# Designing an antibody Fv against a DUF3892 domain

The target is a DUF3892 domain-containing protein from Nannocystaceae: MPTSTLIVTRIKRNSNSSISHLSGGSGSTAWEHSSLDAKRFIERGTHHYRVRTANGPCVEVVNLTNGGWYLRSQPDSSKDNNLEDLPEY

Starting Fv, with heavy (HC) and light (LC) chains each numbered sequentially: VH: EVQLVESGGGLVQPGGSLRLSCAASGFTVSDYHIHWVRQAPGKGLEWVGWILSSNGRTNYADSVKGRFTISADTSKNTAYLQMNSLRAEDTAVYYCAREPFSFSGVVSGIFFIDYWGQGTLVTVSS VL: DIQMTQSPSSLSASVGDRVTITCRASQDIYDDLAWYQQKPGKAPKLLIYSASNLASGVPSRFSGSGSGTDFTLTISSLQPEDFATYYCQQDFSNPLTFGQGTKVEIK

All structures and binding effects here are computed predictions, not laboratory measurements.

## The loops around the target's helix

What happens when HC V107L in CDR-H3 is paired with LC F92L in CDR-L3?

Result: The pair is expected to reduce affinity sharply. HC V107 originally rests against target D37 and F41, while LC F92 lies against target L36, K39 and W69. The variant cannot be placed reliably on the target, so its contacts offer no explanation.

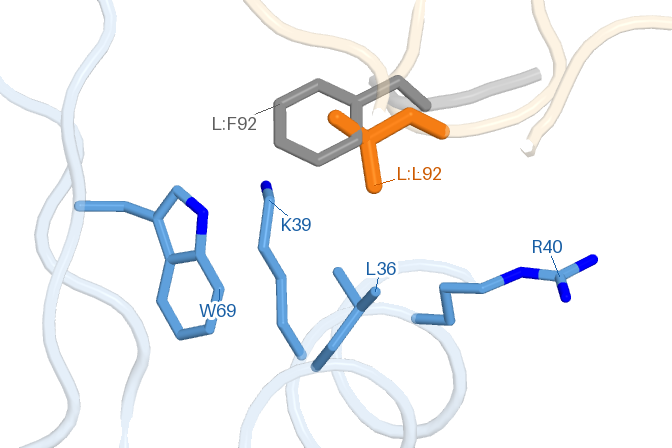
LC F92L near target L36, K39, R40 and W69, with the old side chain gray, the new one orange and target residues blue. Only one of the repeated predictions is pictured each time, with dashes for its possible hydrogen bonds; only those that persist from model to model count as bonds in the text.

How about HC L52I in CDR-H2 with HC F103V in CDR-H3?

Result: These mutations are expected to reduce affinity. Beforehand, HC L52 touches target T46 and HC F103 grazes target H47. Both replacements remain hydrophobic, which suggests that shape matters, but there is no dependable structure to check.

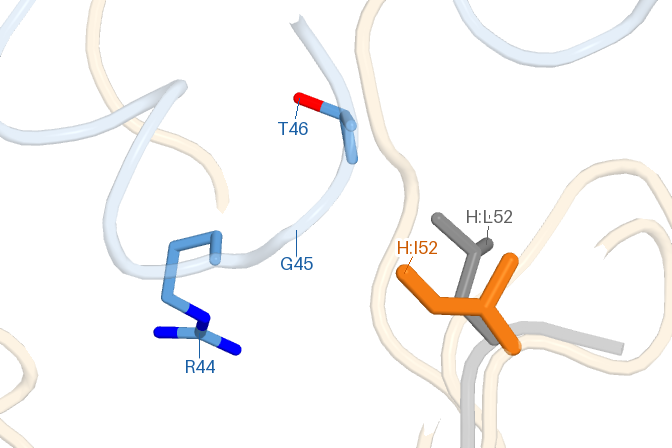
HC L52I beside target R44, G45 and T46.

What follows from HC R57P in CDR-H2 and LC D32N in CDR-L1?

Result: Reduced affinity is expected. HC R57 leans on target G45 and hydrogen-bonds to target H48, while LC D32 forms a salt bridge with target R40. Proline cannot donate that hydrogen bond, and asparagine has no charge. Either loss could matter, though the new binding geometry is uncertain.

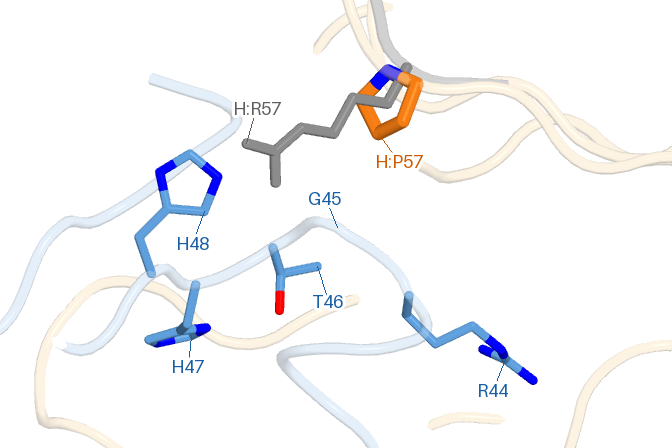
HC R57P with target residues R44 through H48.

How does CDR-L1 respond to LC Q27Y and Y30E?

Result: This variant is expected to reduce affinity. LC Y27 keeps the contact with target G67 and adds G68. LC E30 still touches target L36 but lacks the tyrosine's hydrogen bond to target W69, and LC D31 loses its salt bridge with target R40. The added packing apparently fails to compensate.

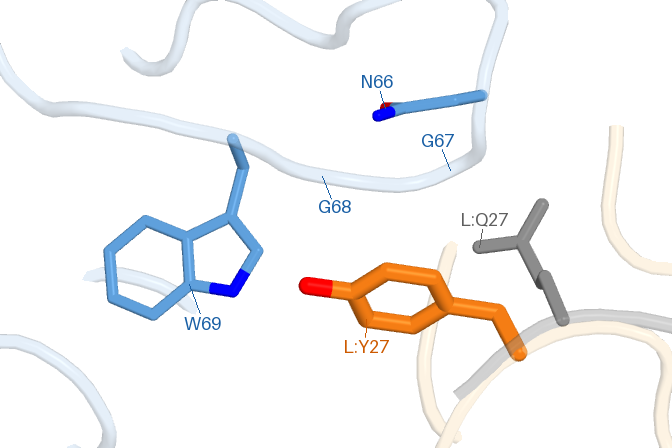
LC Q27Y alongside target N66, G67, G68 and W69.

What does HC H33D do in CDR-H1?

Result: The mutation is expected to reduce affinity, so the starting design remains the running best. Histidine lies against target R44 and hydrogen-bonds to its backbone; aspartate forms a salt bridge with it instead. Other HC contacts with target D37, T46 and H48 disappear, suggesting that the new charge pair comes at the expense of the wider fit.

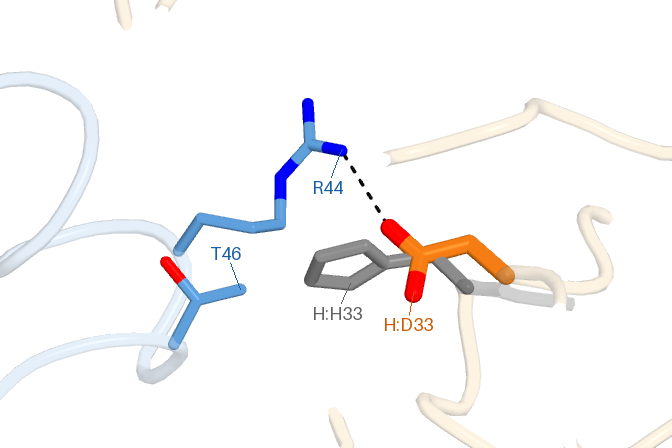
HC H33D near target R44 and T46.

## CDR-H3 and CDR-L3

What happens with HC V107G in CDR-H3?

Result: It is expected to enhance affinity greatly, and this variant becomes the running best. Glycine gives up valine's packing on target D37 and F41, only brushing D37, and LC D91 loses its salt bridge with target R44. However, HC F103 now settles against target F41, while HC F101 and the HC D31 backbone engage target M1. A smaller, more flexible residue may let the loop seat its aromatic rings better.

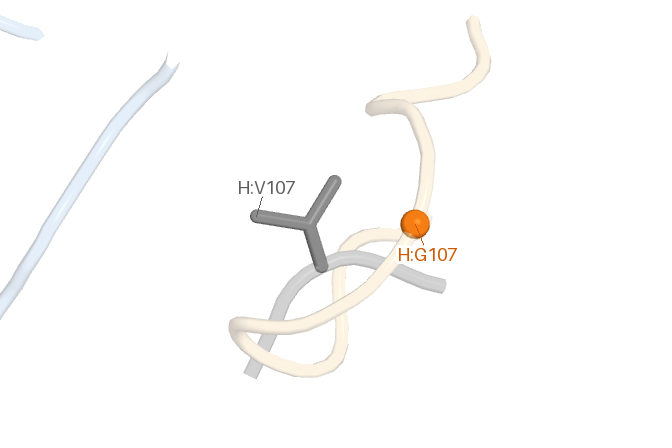
HC V107G, with the old binder laid onto the new pose.

Nearby in the same loop, what does HC G105P change?

Result: Affinity is expected to stay about the same, and the mutation is not kept. Glycine only skims target E32, whereas proline touches target W31 and makes a backbone hydrogen bond with E32. These extra contacts bring no evident benefit.

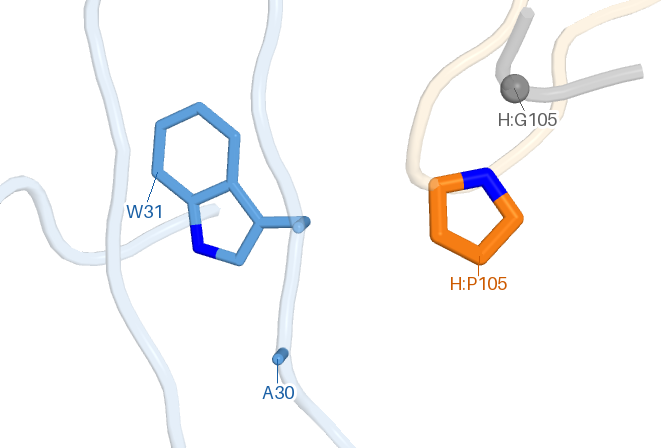
HC G105P beside target A30 and W31.

How does LC L96R fare in CDR-L3?

Result: A large reduction in affinity is expected. Leucine sits against target R44, so arginine brings two positive charges together, and repulsion is the likely cost. Although LC D91 regains its salt bridge, HC F111 loses contact with target R40 and T46.

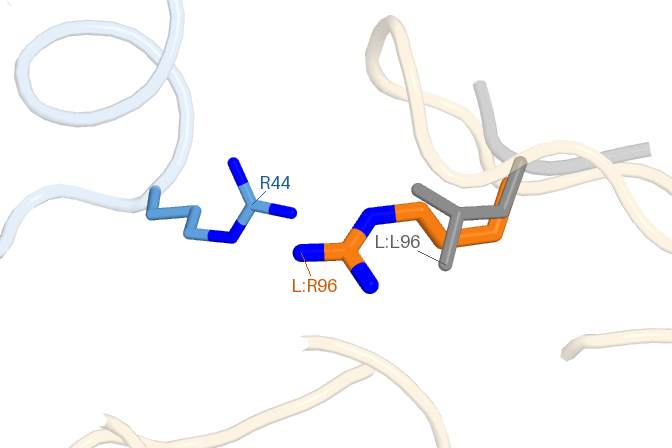
LC L96R next to target R44.

And if CDR-L3 takes a longer acid, LC D91E?

Result: Expected affinity is essentially unchanged, and the running best stands. Both residues hydrogen-bond to target R44 through their backbone, which may explain why side-chain length matters little. The bond from HC N55 to target T3 is lost without apparent penalty.

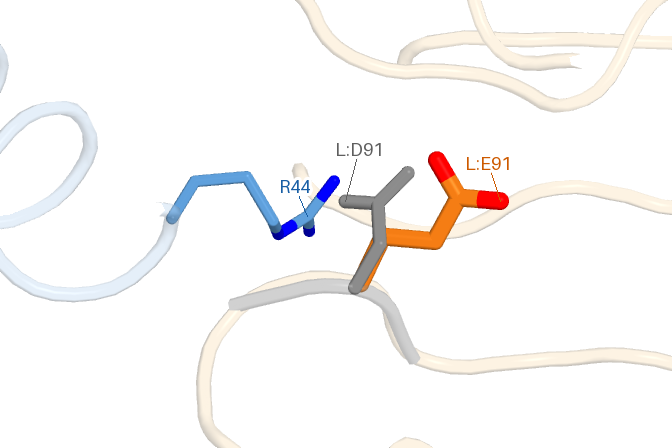
LC D91E next to target R44.

What comes of HC G109D and F111P together in CDR-H3?

Result: They are expected to reduce affinity substantially. The HC G109 backbone bonds to target D37, while aspartate finds no lasting partner. HC F111 spans target R40, F41, R44 and T46, whereas proline scarcely reaches R44. Losing that broad aromatic surface is a plausible cause, although both mutations could also distort the loop.

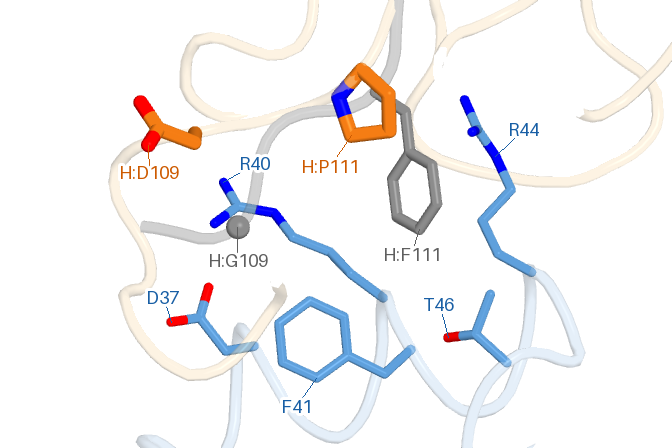
HC G109D and F111P with target D37, R40, F41, R44 and T46.

## The light-chain side

What is the effect of LC D31K in CDR-L1 plus LC F92L in CDR-L3?

Result: Little change in affinity is expected, and neither mutation is carried forward. LC K31 gives up the aspartate's salt bridge with target R40. LC L92 still touches target K39, but loses its backbone bond there and its contact with target L36. A new bond from the LC N94 backbone to target E43 may offset these losses.

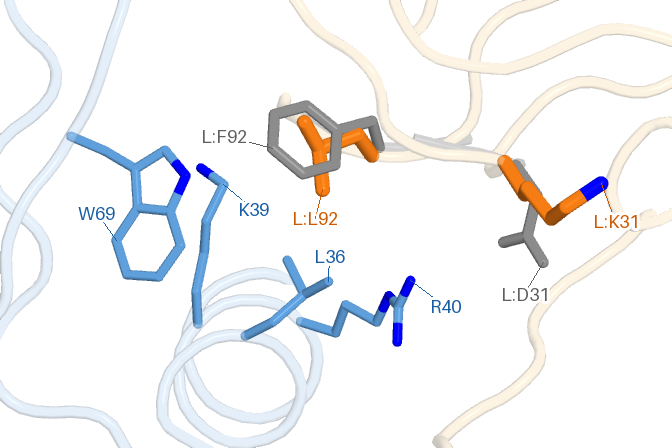
LC D31K and F92L with target L36, K39, R40 and W69.

Suppose CDR-L3 instead carries LC F92N and S93D: what then?

Result: This combination is expected to reduce affinity markedly. LC N92 hydrogen-bonds to target K39 but lacks the ring's packing on L36 and K39. LC D93 loses serine's bond to that lysine and sits near target E43, another acid. Lost hydrophobic contact and charge repulsion may both contribute.

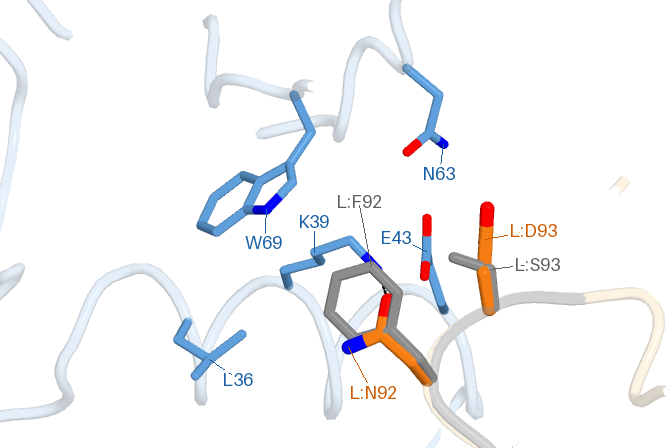
LC F92N and S93D among target L36, K39, E43, N63 and W69.

What does LC Y30G do on its own in CDR-L1?

Result: A steep reduction in affinity is expected. Tyrosine covers target L36 and hydrogen-bonds to target W69, and glycine has no side chain for either job. No reliable pose emerges, but this single mutation suggests that the tyrosine is an anchor.

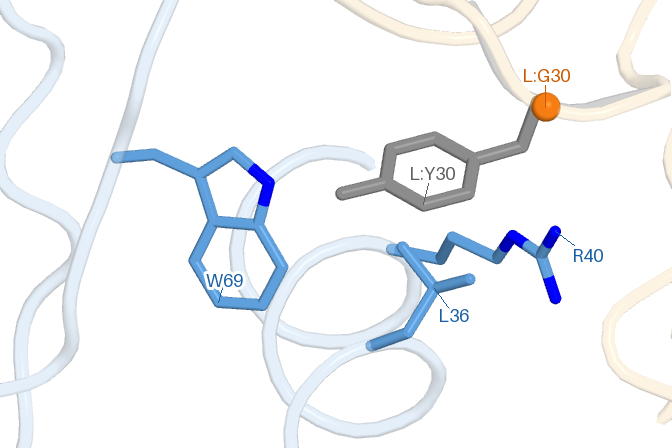
LC Y30G near target L36, R40 and W69.

## CDR-H3 and CDR-L1

What if HC G105P returns, now with HC P100K, both in CDR-H3?

Result: The pair is expected to enhance affinity, and both mutations join the running best. HC position 100 makes no steady target contact before or after, and HC P105 makes none where glycine grazed target E32. Contacts therefore do not explain the gain. Since G105P alone is neutral, P100K appears to matter, by itself or in combination, perhaps through loop shape.

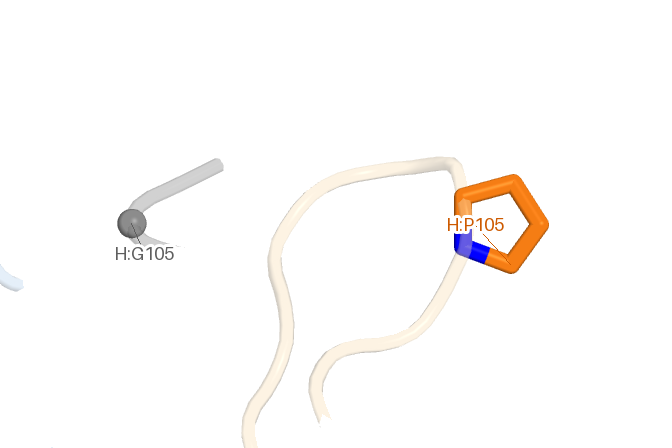
HC G105P, with the old binder superimposed on the new pose.

How do HC G107A in CDR-H3 and LC D32Y in CDR-L1 fare together?

Result: Enhanced affinity is expected, making this variant the running best. LC Y32 replaces the salt bridge to target R40 with a hydrogen bond and packing against R40 and L36. HC A107 loses glycine's faint touch on target D37. Elsewhere, HC F103 reaches target H33, and HC G109 and LC F92 engage target R40, while LC D31's salt bridge and the LC hydrogen bonds to target K39 disappear. Enclosing R40 may outweigh pairing its charge, though neither mutation is tested alone.

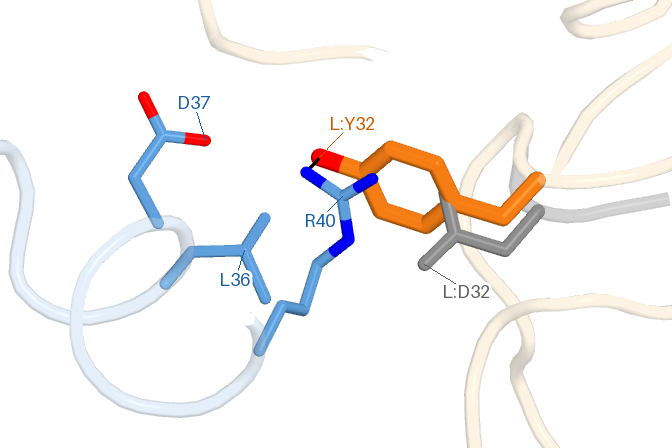
LC D32Y beside target L36, D37 and R40.

## CDR-H1, CDR-H2 and the light-chain loops

What follows from HC D31P in CDR-H1 with LC D91K in CDR-L3?

Result: The two are expected to reduce affinity severely. HC D31 shares a backbone hydrogen bond with target M1, and LC D91 lies just within reach of target R44. Proline might disturb that backbone and lysine might repel the arginine, but the variant's placement is too uncertain to tell.

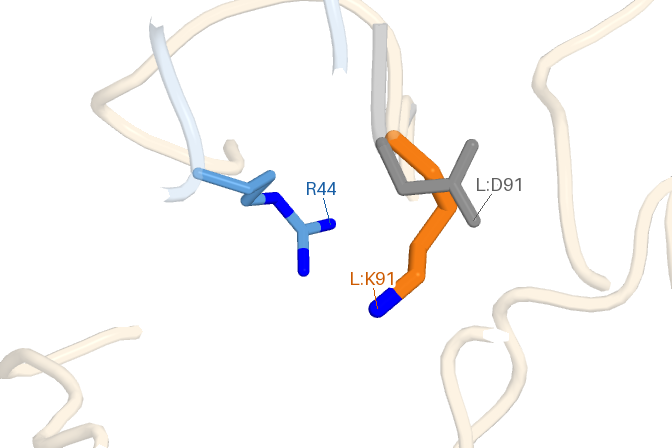
LC D91K near target R44, with the variant laid onto the earlier design's pose.

What about HC N55D in CDR-H2 and LC Y30R in CDR-L1?

Result: Greatly reduced affinity is expected. HC D55 trades hydrogen bonds to target T3 and the G45 backbone for one to target H48. LC R30 keeps contact with target L36 but loses the bond to W69, and LC F92 no longer lies against target K39 and R40. The cost cannot be divided between the mutations.

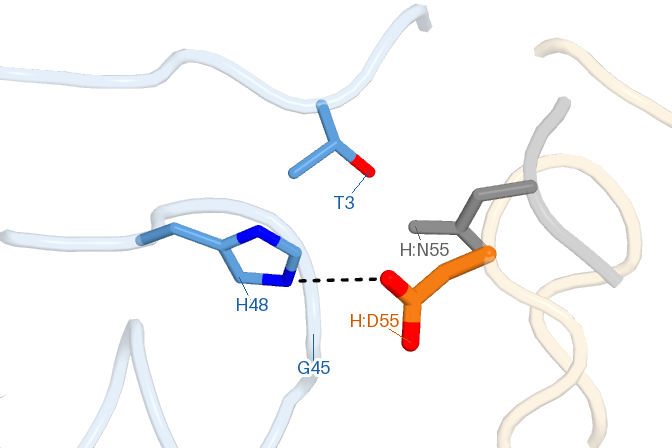
HC N55D with target T3, G45 and H48.

What happens when LC Y30E in CDR-L1 accompanies LC L96F in CDR-L3?

Result: This pairing is expected to reduce affinity strongly, leaving the running best in place. LC F96 rests on target R44 as leucine does. LC E30 touches target L36 without bonding to W69, and LC F92 loses target R40, although hydrogen bonds to target K39 return. The outcome fits the other replacements of LC Y30, but the bulkier phenylalanine may also contribute.

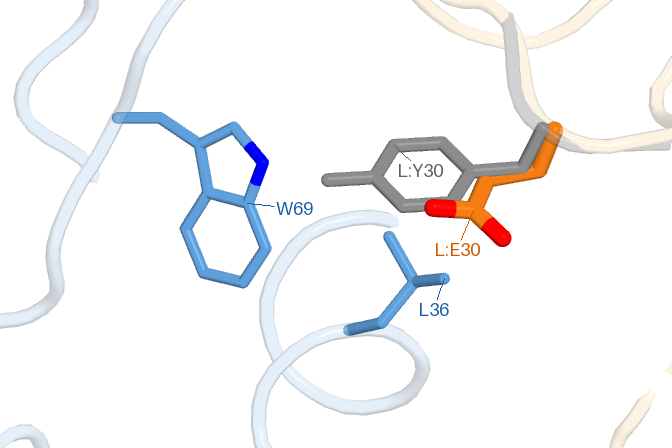
LC Y30E beside target L36 and W69.

## The whole interface

The best design overall carries HC P100K, G105P and V107A (by way of glycine), plus LC D32Y: VH: EVQLVESGGGLVQPGGSLRLSCAASGFTVSDYHIHWVRQAPGKGLEWVGWILSSNGRTNYADSVKGRFTISADTSKNTAYLQMNSLRAEDTAVYYCAREKFSFSPVASGIFFIDYWGQGTLVTVSS VL: DIQMTQSPSSLSASVGDRVTITCRASQDIYDYLAWYQQKPGKAPKLLIYSASNLASGVPSRFSGSGSGTDFTLTISSLQPEDFATYYCQQDFSNPLTFGQGTKVEIK

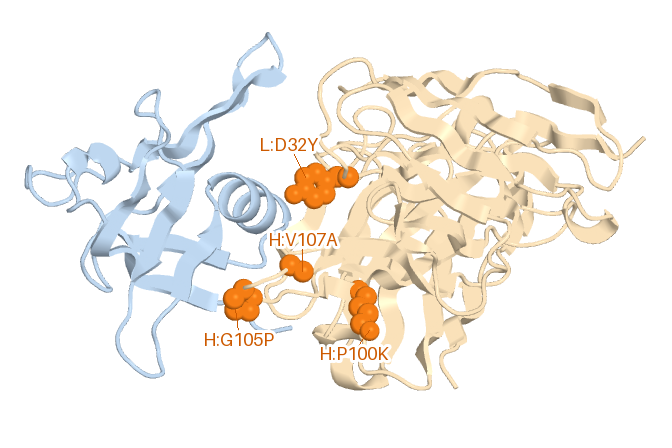
The final complex, with the target pale blue, the binder pale orange and side chains that differ from the start as orange spheres.

Together, these mutations are expected to enhance affinity greatly over the starting design, and the interface is modelled with confidence.

The predictions favor aromatic side chains around the target's helix. HC F101, F103 and F111 surround target F41, while LC Y32 and F92 cover target L36 and R40. Tyrosine is favored at LC 30, where it bridges target L36 and W69; every variant replacing it fares worse. Target R44 is held by an acid at HC E99, packing from HC W50, HC F111 and LC L96, and a hydrogen bond from HC H33 to its backbone. A small residue is favored at HC 107, and the best design retains polar bonds from HC D31, N55 and G109 to target M1, T3 and D37, respectively.

The predictions argue against positive charge beside target R44 and aspartate at HC 33. Paired mutations more tentatively warn against an acid near target E43 or removing the ring of HC F111. For this target, they favor a close overall fit more than an added salt bridge.